Target: a putative AAA+ superfamily ATPase from Sulfurisphaera ohwakuensis.

Target sequence: MSKFLKIPVKIVERYSEYLEKSFLLFFIKNYSISPKDIENPPRKVYVIDNGFLKYFYTAPLRRTFESLIVQHLYRYTIRRFYELYYWSSEDSEIDVIIKSGKKILPIQITYELNDENEERELKSLRKFKKYADYNAALIVTFEQKREIEEIKVLHAYKFLINIEDILYSFMS

Starting nanobody, numbered sequentially: EVQLVESGGGLVQTGDSLRLSCAASGSTFIFNLMAWFRQAPGKQRELVARVDINGIIYYADFAKVRFTISRDTAKQTVYLQMSSLRPEDTAVYYCAVSDRDGRYWGQGTQVTVSS

Folding the sequences together gives this model.
């Protein structure tokens, strides 16, 4: 939210509870932070509906792409007993982690995988392997499709249309 | 470690209401998910409702009109208010909670709805 609305982070945090009660926003938590050490761990904030986001301002698809994918992933998990996290450590980040018991699926989301970001996306996945034992990973992009070892780069439109079947195959 | 204590089940008549309650203890984590499942004789266990740390709720189709899930995060307790109970609601109701480290189940509480 603060990224899109240019509102100070502390104001976003205070208003996030109100907006969440109105079903406009949701949070995901960092996978690495122990709740034992931090009662209110850092969270990523997403809009529940991009239509609400468009109501307040217009944003190009490149800037809303992550939010769109995360919203669909959240809705998929909300109908199941699955957990949703992000992961961030110093210089590495994974946009979404879906967890069901001991099954863990990391998912990177980028509009375009290119020479400037590919190594960073892959390095983050490899670094996360030290924290969680996963067998497969996804990179959801706007139009690209490839396979890199256990990592599948997926076309967003086909991913979203088939989201239940694709995620079922990895989470079951 | 993590212990779940369910209560509120019992024998009731069609049309009655019941409130199930499940208190979780022994975790050093705040639970991301709290849920109710049910299992009728000869059937698979099925999700009734779940609520996450954000307060976002999902109900199974059979539950979304007649049942209300809620949680008290400070008490680590999840509730299921059941209204207009029917004989097909007869089942063992299980509390389930999940944190980063695990998924945990209660022993279940019997709900029996007589016609």
């Amino acid at each position: 939210m603060s990224k899109f609305l240019k509102i100070p982070v502390k104001i976003v945090e205070r208003y996030s509870e109100y907006l969440e009660k109105s079903f406009l926003l949701f949070f995901i938590k960092n996978y690495s932070i122990s709740p034992k050490d931090i009662e209110n761990p850092p969270r990523k904030v997403y809009v529940i509906d991009n239509g609400f986001l468009k109501y307040f301002y217009t944003a190009p698809l490149r800037r809303t792409f992550e939010s769109l994918i995360v919203q669909h992933l959240y809705r998929y998990t909300i109908r199941r007993f699955y957990e949703l996290y992000y992961w961030s450590s110093e210089d590495s980040e994974i946009d979404v982690i879906i967890k069901s018991g001991k099954k863990i699926l990391p998912i990177q989301i980028t509009y375009e995988l290119n020479d400037e970001n590919e190594e960073r996306e892959l390095k983050s996945l490899r670094k996360f392997k030290k924290y969680a034992d996963y067998n497969a990973a996804l990179i959801v992009t706007f139009e690209q499709k490839r396979e890199i070892e256990e990592i599948k780069v997926l076309h967003a439109y086909k991913f979203l249309i088939n989201i239940e079947d694709i995620l079922y195959s990895f989470m079951s | 470690e993590v212990q779940l204590v369910e209560s509120g089940g019992g024998l009731v008549q069609t049309g009655d209401s019941l409130r199930l309650s499940c208190a979780a203890s022994g975790s050093t984590f705040i639970f991301n998910l709290m849920a109710w499942f049910r299992q009728a004789p000869g059937k698979q266990r099925e999700l009734v409702a779940r609520v996450d740390i954000n307060g976002i709720i999902y109900y199974a189709d059979f539950a979304k009109v007649r049942f209300t899930i809620s949680r008290d995060t400070a008490k680590q307790t999840v509730y299921l208010q059941m209204s207009s109970l029917r004989p097909e609601d007869t089942a063992v109701y299980y509390c389930a909670v999940s944190d980063r480290d695990g998924r945990y189940w209660g022993q279940g509480t019997q709900v029996t709805v007589s016609s």

All structures and binding outcomes here are computed predictions, not measurements.

## Mutant 1: R50Q

Does R50Q improve binding over the parent, the best design so far?

Result: No, predicted binding worsens. The binder's R50, in CDR2, hydrogen-bonds to the backbone of target T77, I78 and R80 and packs against I78. The mutant has no reliable pose, perhaps because glutamine is too short and offers too few hydrogen-bond donors.

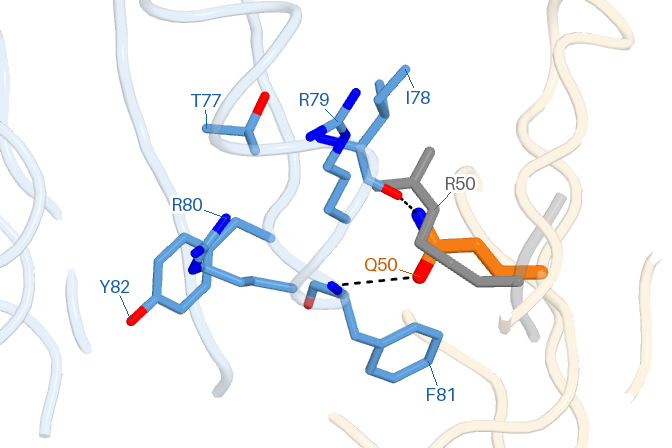
R50Q near target T77 to Y82, with the old side chain gray, the new one orange and target residues blue. Here and below, any dashes link polar atoms that lie close in one sampled model; the text counts only contacts that most of the models share.

## Mutant 2: D52W

How would you describe the impact of D52W?

Result: Negative, most likely. The binder's D52, in CDR2, hydrogen-bonds to target Y74. Tryptophan leaves the binding mode uncertain; its large ring may crowd a site suited to a small polar group.

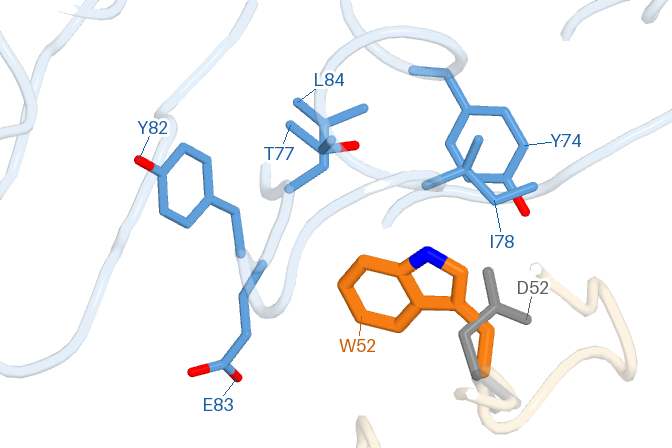
D52W laid onto the parent's pose, near target Y74, T77 and I78.

## Mutant 3: L33M

Is L33M deleterious to binding?

Result: Yes, it is predicted to be. The binder's L33, in CDR1, rests against target F81, Y82 and E83. No dependable pose emerges with methionine, which is also hydrophobic but may fit less snugly than branched leucine.

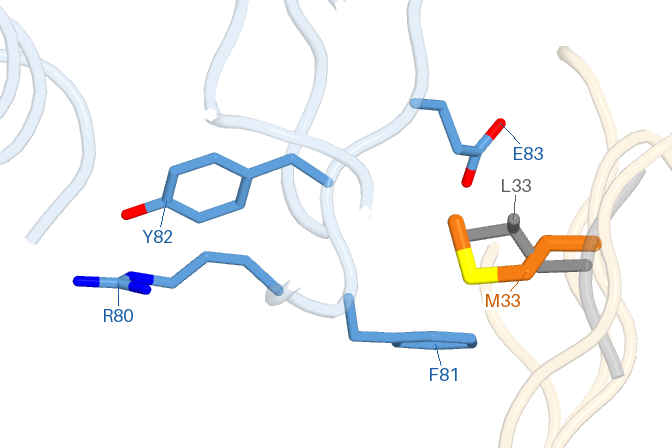
L33M near target F81, Y82 and E83.

## Mutant 4: Y58E

What would you expect from Y58E?

Result: Expect weaker binding. The binder's Y58, in CDR2, lies against I78 and R79 on a target helix. Glutamate could in principle pair with that arginine, yet the mutant cannot be placed with confidence, suggesting that the ring's packing matters more.

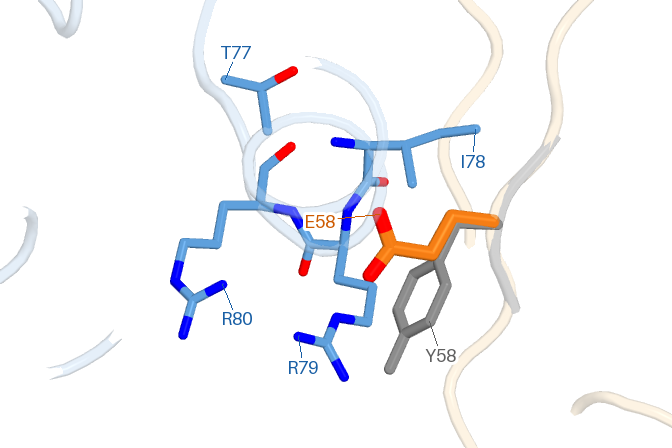
Y58E laid onto the parent's pose, near target I78 and R79.

## Mutant 5: Y58F

Is Y58F an upgrade or a downgrade?

Result: Neither; a predicted sideways move, so the parent stays. Phenylalanine keeps the packing on target I78 and R79, so the hydroxyl seems dispensable here. The binder's R50 loses its bond to the target's R80 backbone at no evident cost.

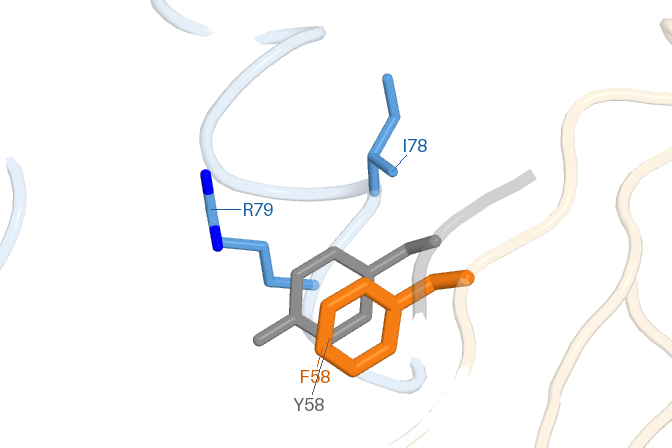
Y58F near target I78 and R79.

## Mutant 6: T28N

Briefly: T28N and binding?

Result: No real effect is predicted, and threonine stays. The binder's T28, in CDR1, has no lasting contact, and asparagine only grazes target P35 and K36. Elsewhere, binder I53 meets target K29 and binder S98 packs against target E83, without apparent benefit.

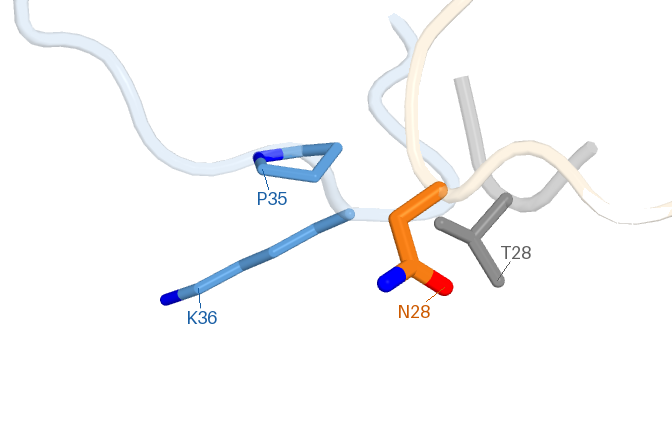
T28N near target P35 and K36.

## Mutant 7: F29A

Does F29A improve binding?

Result: Yes, predicted binding improves, and this becomes the parent. Alanine at this CDR1 position still touches target P35, so the ring appears unnecessary. The I53 and S98 contacts of mutant 6 appear again, and the binder's R100 backbone gains a hydrogen bond to target Y85. Removing bulk may let the loops settle better.

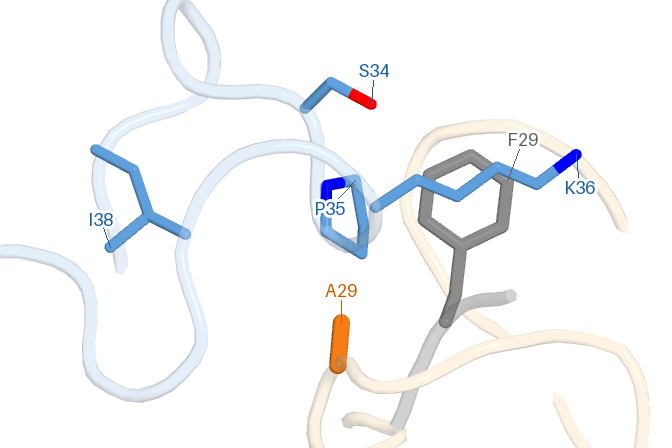
F29A near target S34, P35, K36 and I38.

## Mutant 8: R50K+D52N+D99H

How would you describe the impact of R50K+D52N+D99H?

Result: Strongly negative, most likely. In the parent, R50 bonds to the target's T77 and I78 backbone, D52 to target Y74, and the backbone of CDR3's D99 to target K99. No convincing pose remains. Lysine keeps the charge but lacks arginine's broad hydrogen-bonding head, though no single mutation can be blamed.

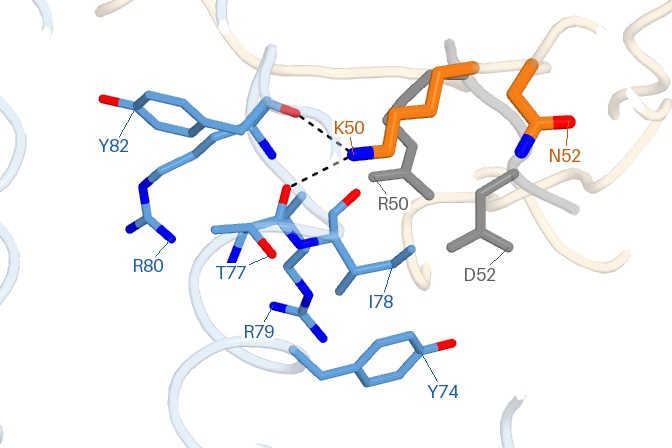
R50K and D52N near target Y74, T77 and I78.

## Mutant 9: A96G

Is A96G deleterious to binding?

Result: Yes, by prediction. The methyl group of the binder's A96, in CDR3, packs against F81 on a target loop. Glycine hardly reaches that ring and probably leaves a gap. A new contact between binder W105 and target F81 does not compensate.

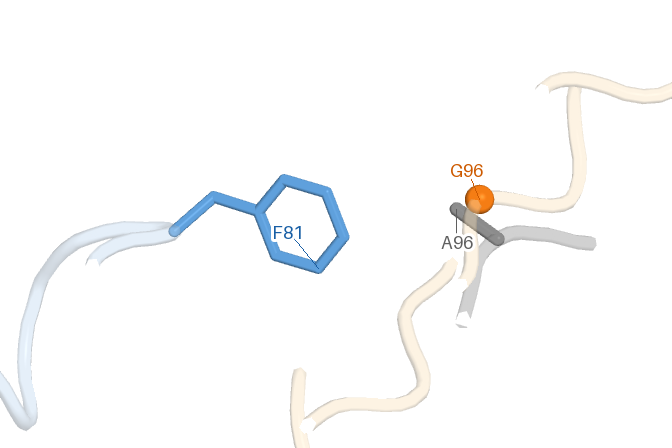
A96G beside target F81.

## Mutant 10: N32P

What would you expect from N32P?

Result: Expect much weaker binding. The binder's N32, in CDR1, hydrogen-bonds to and packs against E83 and Y85 on a target strand. The mutant finds no trustworthy pose. Proline cannot donate hydrogen bonds and may also distort the loop.

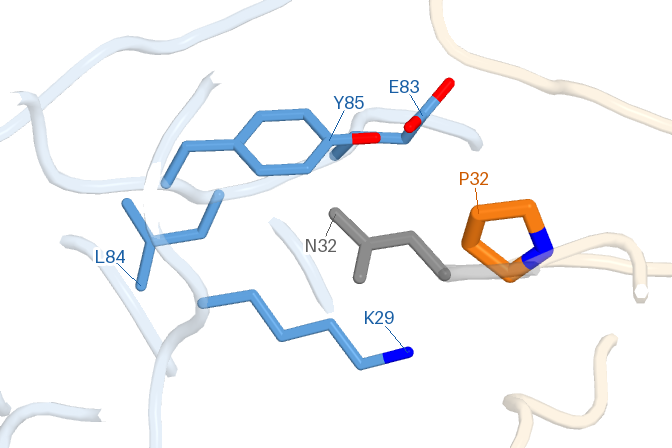
N32P near target K29, E83 and Y85.

## Mutant 11: N32K+L33M+R103N

Is N32K+L33M+R103N an upgrade or a downgrade?

Result: A predicted downgrade. The pose shifts, and binder K32 merely brushes target E83 and Y85, where asparagine made hydrogen bonds. Of leucine's target partners, M33 keeps only F81. In CDR3, N103 retains arginine's packing on target F81 and bond to S100, but not its bond to the F81 backbone. The CDR1 losses are plausible causes, although this mutant cannot separate them.

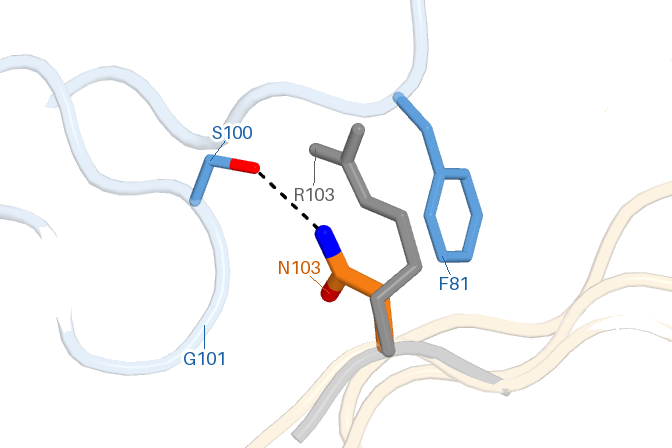
R103N near target F81, S100 and G101, with the parent laid onto the new pose.

## Mutant 12: Y58N+R100S+D101T

Briefly: Y58N+R100S+D101T and binding?

Result: Predicted binding is severely impaired, and the pose is unresolved. The binder gives up Y58's ring on target I78 and R79. It also loses CDR3's long R100 side chain, which lay against target Y31, S34 and Y85 and bonded to the S32 backbone. Binder D101 had no stable contact, so the other two mutations are likelier causes.

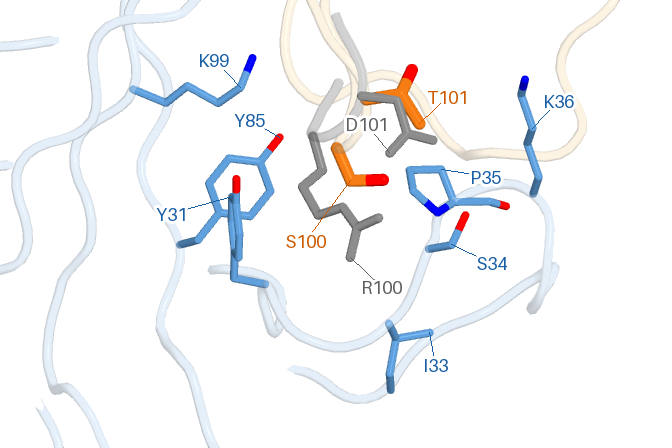
R100S and D101T laid onto the parent's pose, near target Y31, S34, Y85 and K99.

## Mutant 13: A96S

Does A96S improve binding?

Result: No, predicted binding is far worse, with no credible pose. Serine probably pushes a polar hydroxyl into the space where alanine meets target F81. Together with A96G, this suggests a close fit around a methyl group.

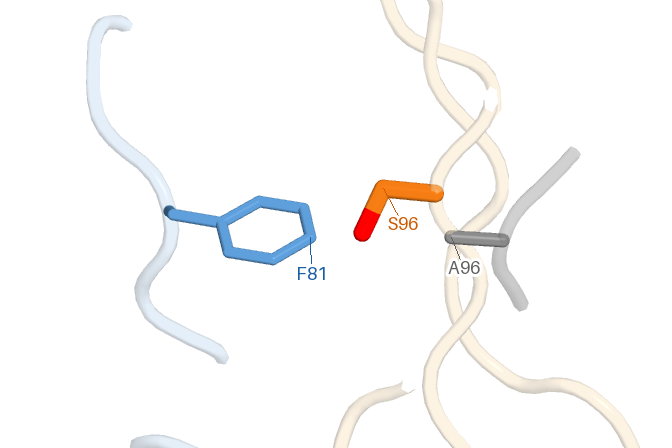
A96S beside target F81.

## Mutant 14: T28Y+A29F+Y58N

How would you describe the impact of T28Y+A29F+Y58N?

Result: Negative, most likely. The pose moves, and neither new CDR1 ring holds a contact, whereas T28 had grazed target K36 and E39 and A29 had touched P35. Binder N58 reaches target I78 but no longer R79. Undoing F29A and removing the ring at 58 could both contribute.

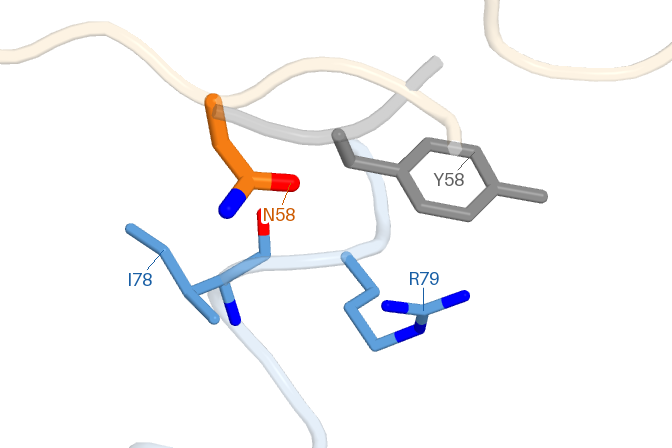
Y58N near target I78 and R79.

## Mutant 15: R103N

Is R103N deleterious to binding?

Result: No; it is predicted to be advantageous and becomes the parent. Asparagine keeps the contacts with target F81 and S100, but bonds to the backbone of G101 instead of F81. The binder repositions: its D52 forms a salt bridge with target K29, framework L47 meets target R79, and R50 trades the target's I78 backbone for that of Y82. A shorter, neutral side chain may suit this lysine-rich region. Mutant 11's companion mutations apparently masked the benefit.

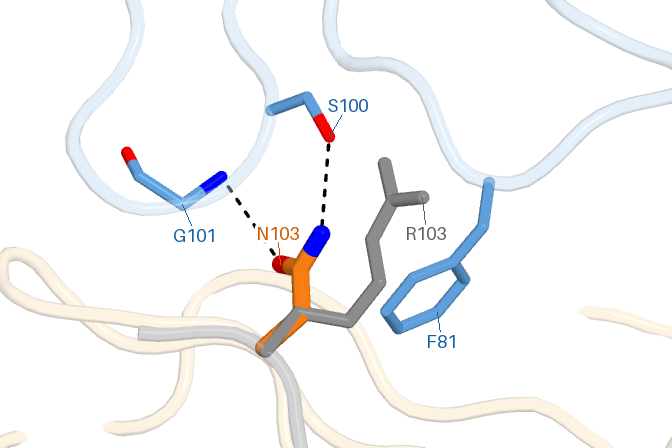
R103N near target F81, S100 and G101, with the parent laid onto the new pose.

## Mutant 16: N32S+Y58W+N103S

What would you expect from N32S+Y58W+N103S?

Result: Expect weaker binding. Binder N32 has only glancing contacts in this parent, and serine gains a hydrogen bond to target E83. W58 still covers target I78 and R79. However, S103 loses asparagine's bonds to target S100 and G101 and scarcely reaches F81, and binder D52 loses its salt bridge. These losses may outweigh the gain.

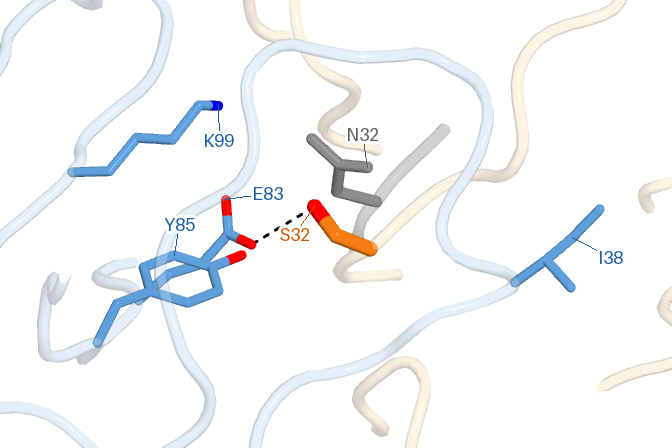
N32S near target I38, E83, Y85 and K99.

## Mutant 17: Y58P

Is Y58P an upgrade or a downgrade?

Result: A downgrade, as modelled. Proline touches target I78 but loses the packing on R79. The binder's Y59 backbone gains a bond to that arginine, but binder K64 also comes close to it, pairing like charges. An aromatic ring again seems the better fit.

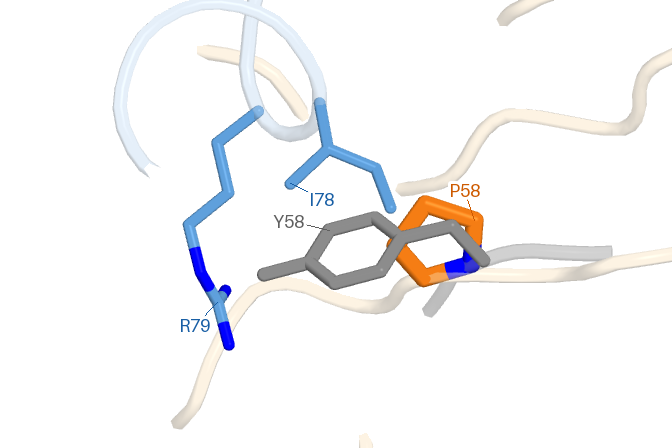
Y58P near target I78 and R79.

## Mutant 18: T28P+N32S+I56N

Briefly: T28P+N32S+I56N and binding?

Result: Predicted binding improves, and all three mutations are kept. Binder S32 again hydrogen-bonds to target E83, while position 28 and CDR2's position 56 have no persistent contact before or after. Binder R50 regains the target's I78 backbone, binder S98 bonds to target K99, and binder W105 packs against target F81. Serine offers the most direct explanation, but no mutant tests it alone.

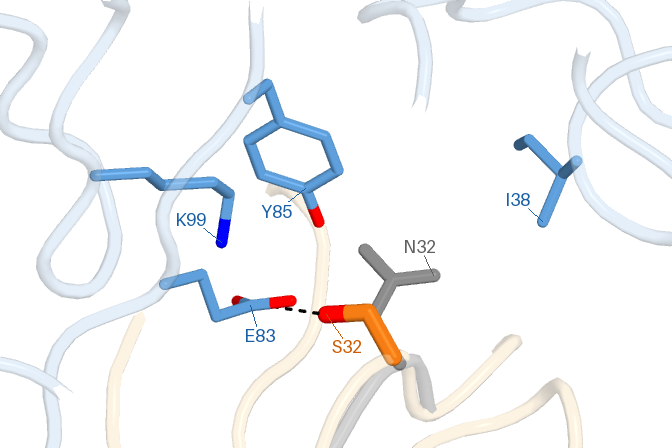
N32S near target I38, E83, Y85 and K99.

## What this target wants

The best design is mutant 18, carrying T28P+F29A+N32S+I56N+R103N. It has a confidently modelled interface and is predicted to bind far better than the starting nanobody.

Final sequence: EVQLVESGGGLVQTGDSLRLSCAASGSPAIFSLMAWFRQAPGKQRELVARVDINGNIYYADFAKVRFTISRDTAKQTVYLQMSSLRPEDTAVYYCAVSDRDGNYWGQGTQVTVSS

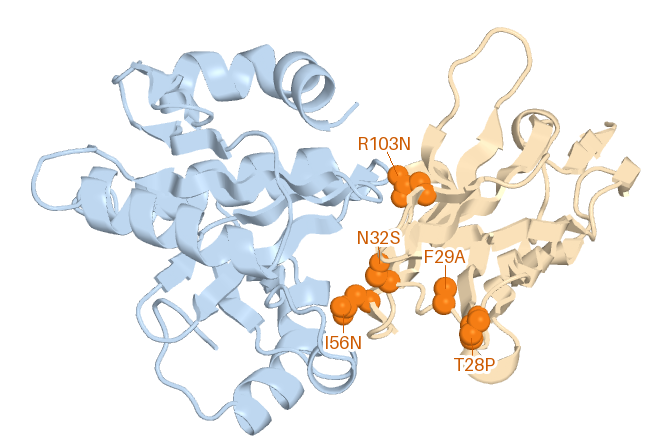
The final complex, with the target pale blue, the binder pale orange and side chains that differ from the start as orange spheres.

The predictions favor enclosing target F81 with binder L33, A35, F37, A96, S98, N103 and W105. The fit looks exacting: keep branched leucine at 33 and alanine at 96.

Along the target's T77 to Y82 stretch, they favor arginine at binder position 50 for backbone hydrogen bonds, and tyrosine or phenylalanine at 58 against I78 and R79. Around this core, short polar binder residues fit well: D52 pairs with target K29, N103 bonds to target S100 and G101, and S32 bonds to target E83, though serine's own benefit is unproven.

The predictions argue against bulk at binder positions 29 and 52, glutamine at 50, methionine at 33, proline at 32, glutamate or proline at 58, and glycine or serine at 96.